Mutating an antibody Fv against Haemophilus influenzae HI_0487

A tyrosine in a loop is the landmark of this site on HI_0487, an uncharacterized protein from Haemophilus influenzae. It offers both a ring to pack against and a hydroxyl for hydrogen bonding, and just after it comes a helix bearing methionines and glutamates. All the structures and binding outcomes here are computed, and none has been measured.

Target sequence: MRLFKQLERWKIRRQINQSIIDVIFRLRDRLAHYWQADVNTPQVDFMLLHIACSLGRIERGGCVSSLYSEMLEEMQSAVIFPQVLAIHQDLLKLMPFSIPEAEQTYFLANIHSLVLEQKQLKPLK

Starting Fv: VH: QVQLVQSGAEVKKPGASVKVSCKASGYNFLLNAMHWVRQAPGQGLEWMGRIFPLFDSAKYAPRLQDRVTMTRDTSTSTVYMELSSLRSEDTAVYYCAREEIMGFYLSEYWGQGTTVTVSS VL: DVVMTQSPLSLPVTLGQPASISCKSSQSLDDSDGNRYLNWFQQRPGQSPRRLIYEVSNRSSGVPDRFSGSGSGTDFTLKISRVEAEDVGVYYCMQSTKGIQTFGQGTRLEIK

The predicted pose of the binder on its target:
Amino acid sequence: MRLFKQLERWKIRRQINQSIIDVIFRLRDRLAHYWQADVNTPQVDFMLLHIACSLGRIERGGCVSSLYSEMLEEMQSAVIFPQVLAIHQDLLKLMPFSIPEAEQTYFLANIHSLVLEQKQLKPLK
Amino acid sequence: QVQLVQSGAEVKKPGASVKVSCKASGYNFLLNAMHWVRQAPGQGLEWMGRIFPLFDSAKYAPRLQDRVTMTRDTSTSTVYMELSSLRSEDTAVYYCAREEIMGFYLSEYWGQGTTVTVSS
Amino acid sequence: DVVMTQSPLSLPVTLGQPASISCKSSQSLDDSDGNRYLNWFQQRPGQSPRRLIYEVSNRSSGVPDRFSGSGSGTDFTLKISRVEAEDVGVYYCMQSTKGIQTFGQGTRLEIK
Repeated sequence: MRLFKQLERWKIRRQINQSIIDVIFRLRDRLAHYWQADVNTPQVDFMLLHIACSLGRIERGGCVSSLYSEMLEEMQSAVIFPQVLAIHQDLLKLMPFSIPEAEQTYFLANIHSLVLEQKQLKPLK
Repeated sequence: QVQLVQSGAEVKKPGASVKVSCKASGYNFLLNAMHWVRQAPGQGLEWMGRIFPLFDSAKYAPRLQDRVTMTRDTSTSTVYMELSSLRSEDTAVYYCAREEIMGFYLSEYWGQGTTVTVSS
Repeated sequence: DVVMTQSPLSLPVTLGQPASISCKSSQSLDDSDGNRYLNWFQQRPGQSPRRLIYEVSNRSSGVPDRFSGSGSGTDFTLKISRVEAEDVGVYYCMQSTKGIQTFGQGTRLEIK
């Protein structure tokens, strides 16, 4: 399943709208060009699909339960957490509306996984 | 789409070990806990434990913690459950199961089950 | 260990009539910080279980609105407003406290 095809399928089913899809592509571009991530990976596709689902859910007034507290603590105590947080805060600026804290815990976990997989994530000077 | 495909049926002797695999696809493997639940013939469900693949962090049911080990291989998106010192009471169907948050509603997916028979 | 006790263990019901299943926990589930609460699962004959209800009263994706959950403290209830033939199976409550999960012994629902 390709990122573009899955997003279009969800749009046809009215689970997300074009505004959300546009945000997803802006996030992908930001990761690629500012953070210098390799965005042609299944990991980034799943991350972006997760964010799309989250945005659709939030727009309909829903929210998931937070990531387990023991996992949050482990993530927040990791040496890489300042980098994870910096990427997270940058990407939040592109979001179309306020993101509940519970949903943000999964965004942070996705970015944590990305930083572990791609050690070259650095902002463009 | 989301799939959890488990390894095939096993027949074991008492005292042996069994290792059941659960290959995941169609979702972010690292970010979702994977649970193992078993069901002996004609009996109810018994939770065995869970693993969180991102941190390779496992938690086990107290009654099984001395005999069960859960691991994962991130390169193949596969979790494993190993049960040692098998007894006839360990004869059961073993399920992997995970919560899905990528759909538009919270849901849970289950593997097809793996029958483990411990012959006395 | 938190023990979950279901009643009844066998529940014959006439098609179209309501059904109610009780689940009692050995400890209160109301004051657990950061833990998941009470869940209900359905297992149809020959199939893997599926979750119907999470966090006491929330229906999982694809679950018909004839299923509802309620309760607090140690007492929880699953209700089916009008039983259909497809509802035959075993129903389990399950609690999650401090990452440890325990199931009730199950309630077998059958059509009279």

Numbering runs sequentially along each chain. Antibody residues are marked heavy or light, and the residues they contact are the target's.

In the starting model, heavy CDR2 lays Phe52, Leu54 and Phe55 over a patch that includes target Leu67, Met71, Met75 and His112, while heavy Arg50 and Lys59 form salt bridges with target Glu70. Heavy CDR3 reaches target Trp10, His50 and Tyr106. Light Arg36 packs against the loop tyrosine, Tyr68, and hydrogen bonds to it.

The first mutant is heavy Phe55Val + Phe104Pro. Phe55 lies against target Met71, Glu74, Met75 and His112, and Phe104, in CDR3, against Trp10, Gln15, Ile16, Cys53 and Arg60. Predicted binding is weaker, so the starting design stays. The pose shifts, with the valine keeping only Glu74 and Met75 and the proline landing on Tyr68. Lost aromatic surface is a plausible cause, though this pair alone cannot say which mutation matters.

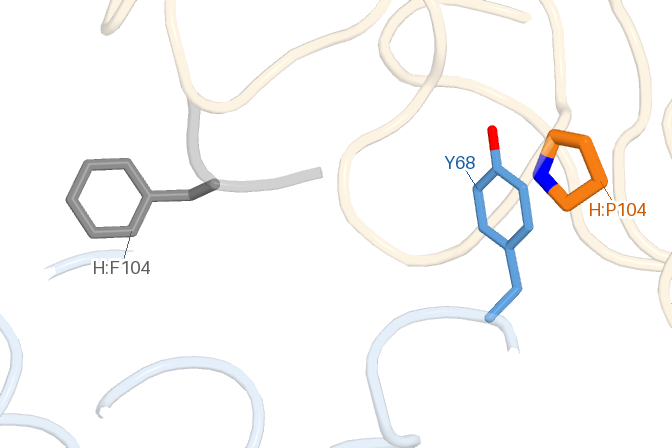
Heavy Phe104Pro near target Tyr68, with the old binder laid onto the new pose, the old side chain gray, the new one orange and the target residue blue. The close-ups each come from a single predicted structure, whose polar contacts are dashed; the description keeps to bonds found in a majority of the models.

Next comes heavy Asn32Phe + Phe104Pro. Asn32, in CDR1, has no consistent target contact, while Phe104 covers the patch around Trp10. The result is a predicted loss against the start, and the pair is dropped. In a shifted pose, the new phenylalanine only grazes His50 and the proline again meets Tyr68. Heavy Lys59 loses Glu70 and heavy Met102 loses His50, so the added bulk may disturb the fit while offering little in return.

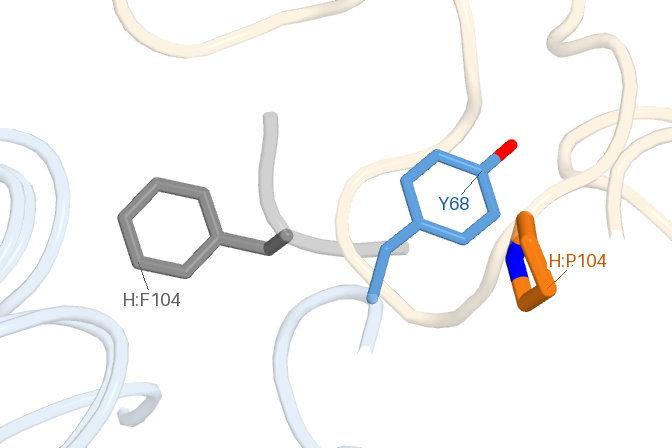
Heavy Phe104Pro and target Tyr68, with the old binder superposed on this mutant's pose.

Heavy Phe55Tyr adds a hydroxyl to the ring that touches target Met71, Glu74, Met75 and His112. Predicted binding is essentially unchanged, and Phe55 stays. The tyrosine preserves that packing and hydrogen bonds to His112, although heavy Leu54 loses its contact with the same histidine. The ring seems to be the useful part, with no net benefit from the hydroxyl.

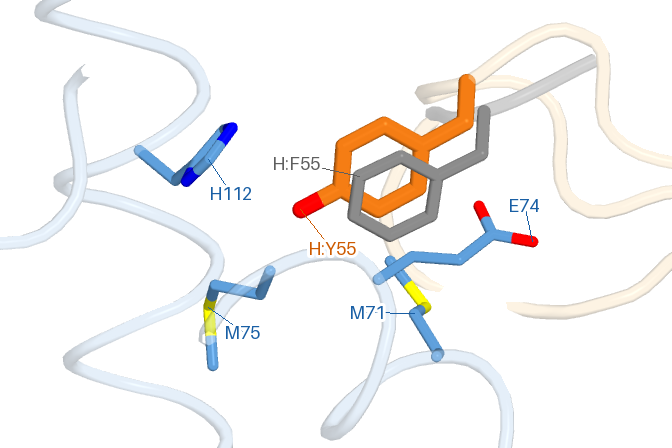
Heavy Phe55Tyr among target Met71, Glu74, Met75 and His112.

Heavy Phe104Pro by itself takes the ring away from target Trp10, Gln15, Ile16, Cys53 and Arg60. The prediction is about level with the start, which remains the best design so far. The proline touches Trp10 and Cys53, and the pose shifts, bringing heavy Ile101 onto Tyr68 and heavy Ser57 into a hydrogen bond with Glu70 as the heavy Lys59 salt bridge breaks. Despite its broad contact, Phe104 appears dispensable. That points to Phe55Val and Asn32Phe as the liabilities in the earlier pairs, at least alongside this proline.

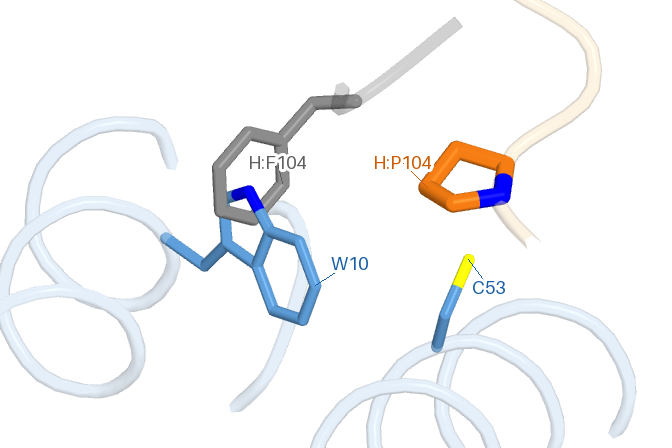
Heavy Phe104Pro by target Trp10 and Cys53, with the old binder laid onto the new pose.

Heavy Leu31Val + Ile101Tyr changes a CDR1 leucine resting on target Ala109 and Asn110, and a CDR3 isoleucine resting on Tyr106. This brings a predicted gain, and both mutations are carried forward. The new side chains have the same partners as the old, so the contacts do not explain the difference. A compact valine may fit more neatly, or a ring may suit Tyr106 better, but neither mutation can be credited alone.

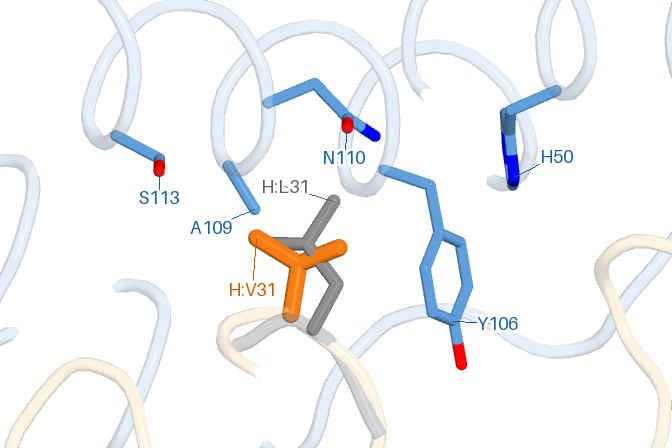
Heavy Leu31Val with target His50, Tyr106, Ala109, Asn110 and Ser113.

On that background, heavy Ala33Phe enlarges a CDR1 residue that just brushes target Tyr68. Predicted binding is slightly stronger, making this the best design so far. The phenylalanine packs against Leu67 and Tyr68, probably covering nonpolar loop surface that a methyl group could hardly reach.

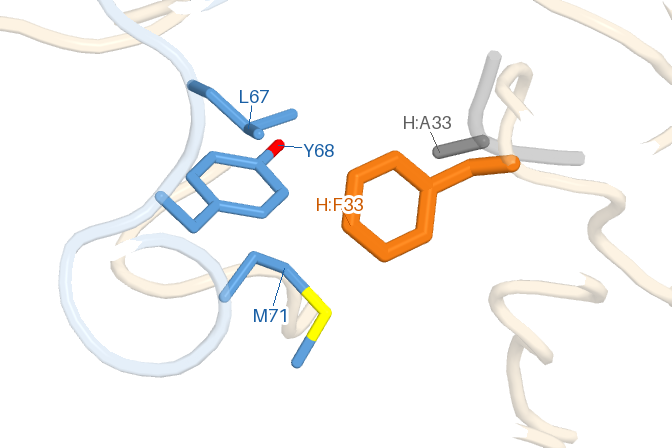
Heavy Ala33Phe beside target Leu67, Tyr68 and Met71.

The next mutant is heavy Phe52Tyr + Phe104Pro. Phe52 sits on target Leu67 and Met71, and Phe104 now touches Trp10, Gln15, Ile16 and Cys53. A predicted gain follows, and both mutations are kept. The tyrosine holds the same partners, while the proline touches only Gln15, so added contact is not the explanation. Proline might help by restricting the CDR3 backbone, or the hydroxyl might suit the edge of the patch. Phe104Pro was neutral alone, but on a different background, so the credit stays with the pair.

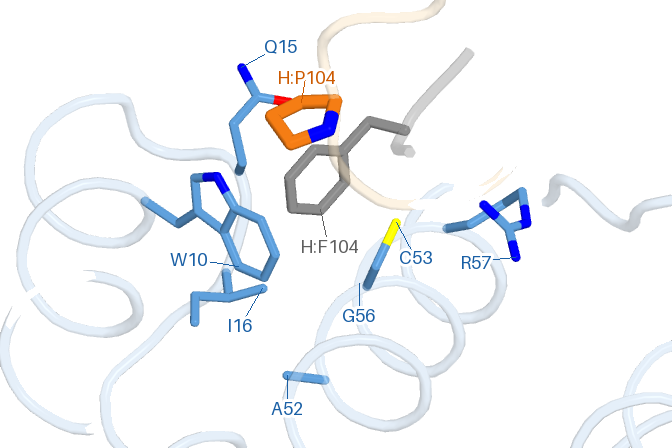
Heavy Phe104Pro with target residues including Trp10, Gln15, Ile16 and Cys53.

Heavy Met102Phe + Gly103Pro alters neighbours in CDR3, where the methionine lies on target His50 and the glycine skims Cys53. There is no clear predicted change, and neither is adopted. The phenylalanine contacts His50 and Cys53, and the proline reaches Arg57 and Val64. Meanwhile heavy Asn28 loses a hydrogen bond to Asn110, which may offset the extra packing.

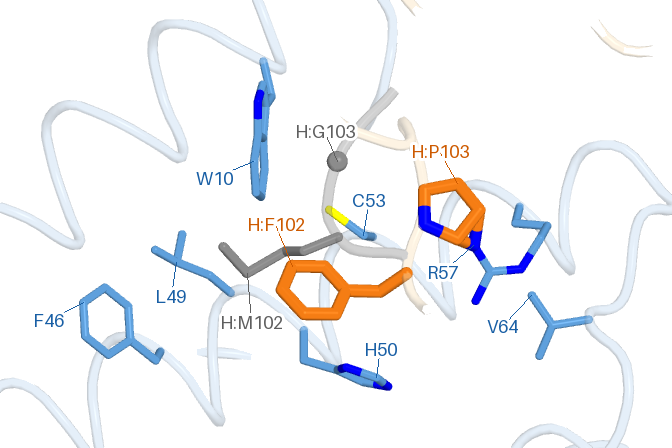
Heavy Met102Phe + Gly103Pro with target residues including His50, Cys53, Arg57 and Val64.

Heavy Tyr101Leu puts an aliphatic side chain in place of the ring against target Tyr106. Predicted binding holds about steady, and the tyrosine is retained. The leucine makes a backbone hydrogen bond with Tyr106, and heavy Met102 picks up packing on that residue. Position 101 apparently does not require an aromatic ring, perhaps because its neighbour can compensate.

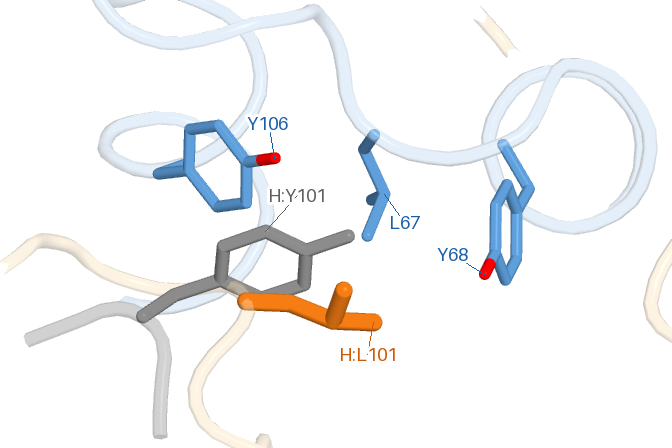
Heavy Tyr101Leu with target Leu67, Tyr68 and Tyr106, the old binder overlaid on the new pose.

Back in CDR2, heavy Phe55Lys + Ser57Val replaces the ring on target Met71, Glu74, Met75 and His112, along with a serine that also touches Met71. The predicted loss is large, and the pair is discarded. No reliable pose emerges, so there are no new contacts to read. A charged lysine is probably a poor substitute for a ring lying on methionines, though the valine could contribute too.

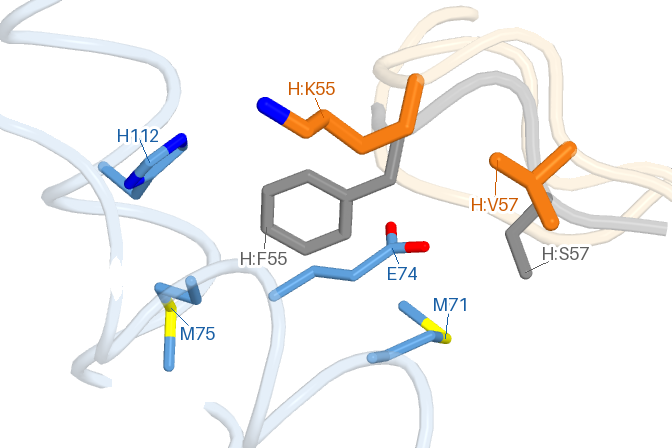
Heavy Phe55Lys + Ser57Val with target Met71, Glu74, Met75 and His112.

Heavy Gly26Phe + Met102Ile changes a CDR1 glycine in faint contact with target Phe46 and the methionine on His50. Predicted binding is much weaker, so neither is kept. The phenylalanine finds no stable partner, while the isoleucine packs against His50 and Tyr106. Heavy Asn28, Leu30 and Val31 lose their respective contacts with Asn110, Ser113 and Ala109. Glycine may permit a backbone shape that CDR1 needs, but an effect of the branched isoleucine cannot be excluded.

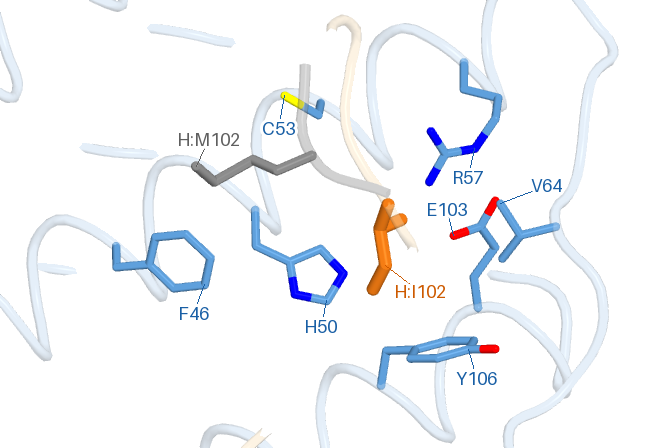
Heavy Met102Ile with target residues including Phe46, His50, Cys53 and Tyr106.

In heavy Phe55Lys + Gly103Ala, the residues replaced are the ring on the target's Met71 and Met75 patch and the glycine at the fringe of Cys53. This gives a large predicted loss, leaving the best design so far in place. The lysine forms a salt bridge with Glu70 and touches Glu74, but leaves the methionines and His112. The alanine packs against His50 with a backbone hydrogen bond, and the pose shifts. Every mutant lacking a ring at heavy 55 has fared worse, which suggests that a salt bridge cannot replace that packing, although each carried a second mutation.

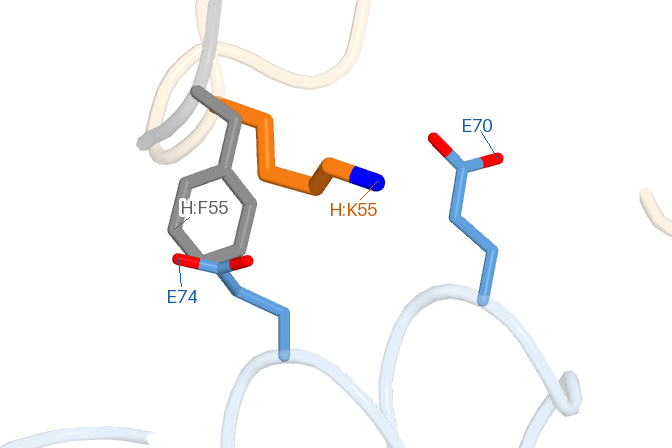
Heavy Phe55Lys near target Glu70 and Glu74, with the old binder laid onto the new pose.

Heavy Tyr52Met + light Asn35Ser involves both chains. The tyrosine covers target Leu67 and Met71, and the asparagine, in light CDR1, hardly reaches Ser65. Binding is predicted to be far weaker, and the mutant is set aside. The serine gains hydrogen bonding to Ser65, but the methionine keeps only Met71, and heavy Ser57 slips off that residue. A flexible chain probably supports this patch less well than a flat ring, though the two mutations are not tested separately.

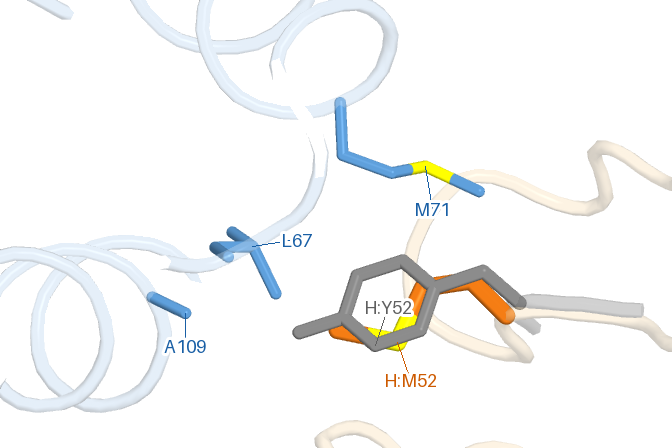
Heavy Tyr52Met with target Leu67, Met71 and Ala109.

Heavy Lys59Glu reverses the charge of a CDR2 residue paired with target Glu70. It produces a large predicted loss and is not carried forward. The glutamate instead packs against Tyr68 and hydrogen bonds to it, while heavy CDR1 loses contacts with Ala109, Asn110 and Ser113. Since Phe104Pro alone broke the same salt bridge at no clear cost, repulsion from Glu70 and the accompanying rearrangement are likelier causes than the missing bridge itself.

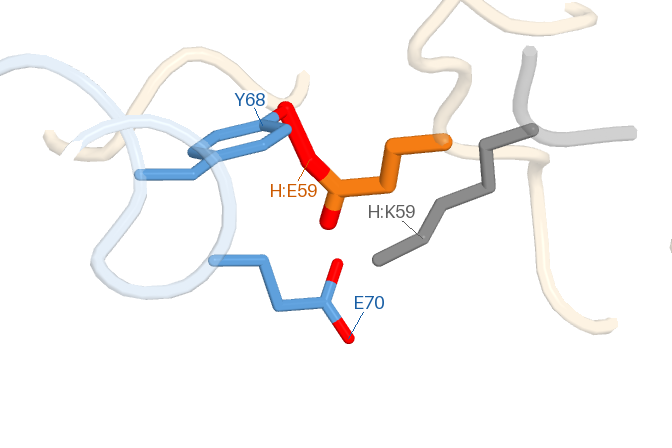
Heavy Lys59Glu with target Tyr68 and Glu70.

The best design overall is heavy Leu31Val + Ala33Phe + Phe52Tyr + Ile101Tyr + Phe104Pro, with the light chain unchanged. Its predicted binding is far stronger than that of the start, and its modelled interface is moderately confident.

Final Fv: VH: QVQLVQSGAEVKKPGASVKVSCKASGYNFLVNFMHWVRQAPGQGLEWMGRIYPLFDSAKYAPRLQDRVTMTRDTSTSTVYMELSSLRSEDTAVYYCAREEYMGPYLSEYWGQGTTVTVSS VL: DVVMTQSPLSLPVTLGQPASISCKSSQSLDDSDGNRYLNWFQQRPGQSPRRLIYEVSNRSSGVPDRFSGSGSGTDFTLKISRVEAEDVGVYYCMQSTKGIQTFGQGTRLEIK

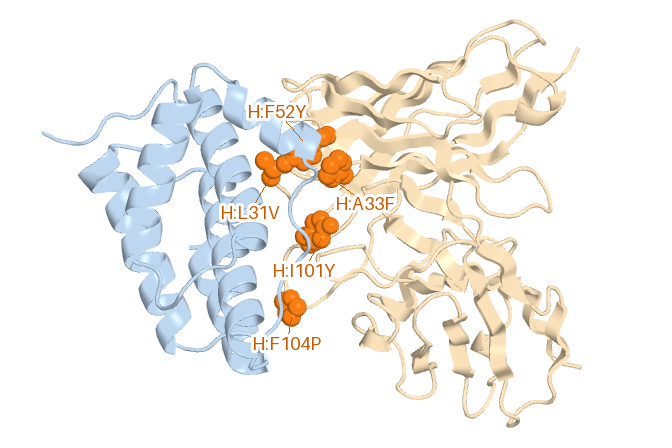
The whole final complex, with the target pale blue, the binder pale orange and the side chains that differ from the start as orange spheres.

For this target, the predictions favor an interface built on heavy CDR2, with aromatic rings at 52 and 55 over target Leu67, Met71, Met75 and His112, and positive side chains at 50 and 59 facing Glu70. A ring at heavy 33 against Tyr68 adds a little, and heavy 28, 30 and 31 are best kept seated on the helix bearing Ala109, Asn110 and Ser113. Heavy CDR3 is more forgiving, accepting tyrosine or leucine at 101 beside Tyr106 and proline at 104.

The clearest thing to avoid is a negative charge at heavy 59. On the less direct evidence of paired mutations, the predictions also disfavor removing the rings at heavy 52 or 55 and adding bulk at heavy 26 or 32, even when new hydrogen bonds or salt bridges appear in exchange.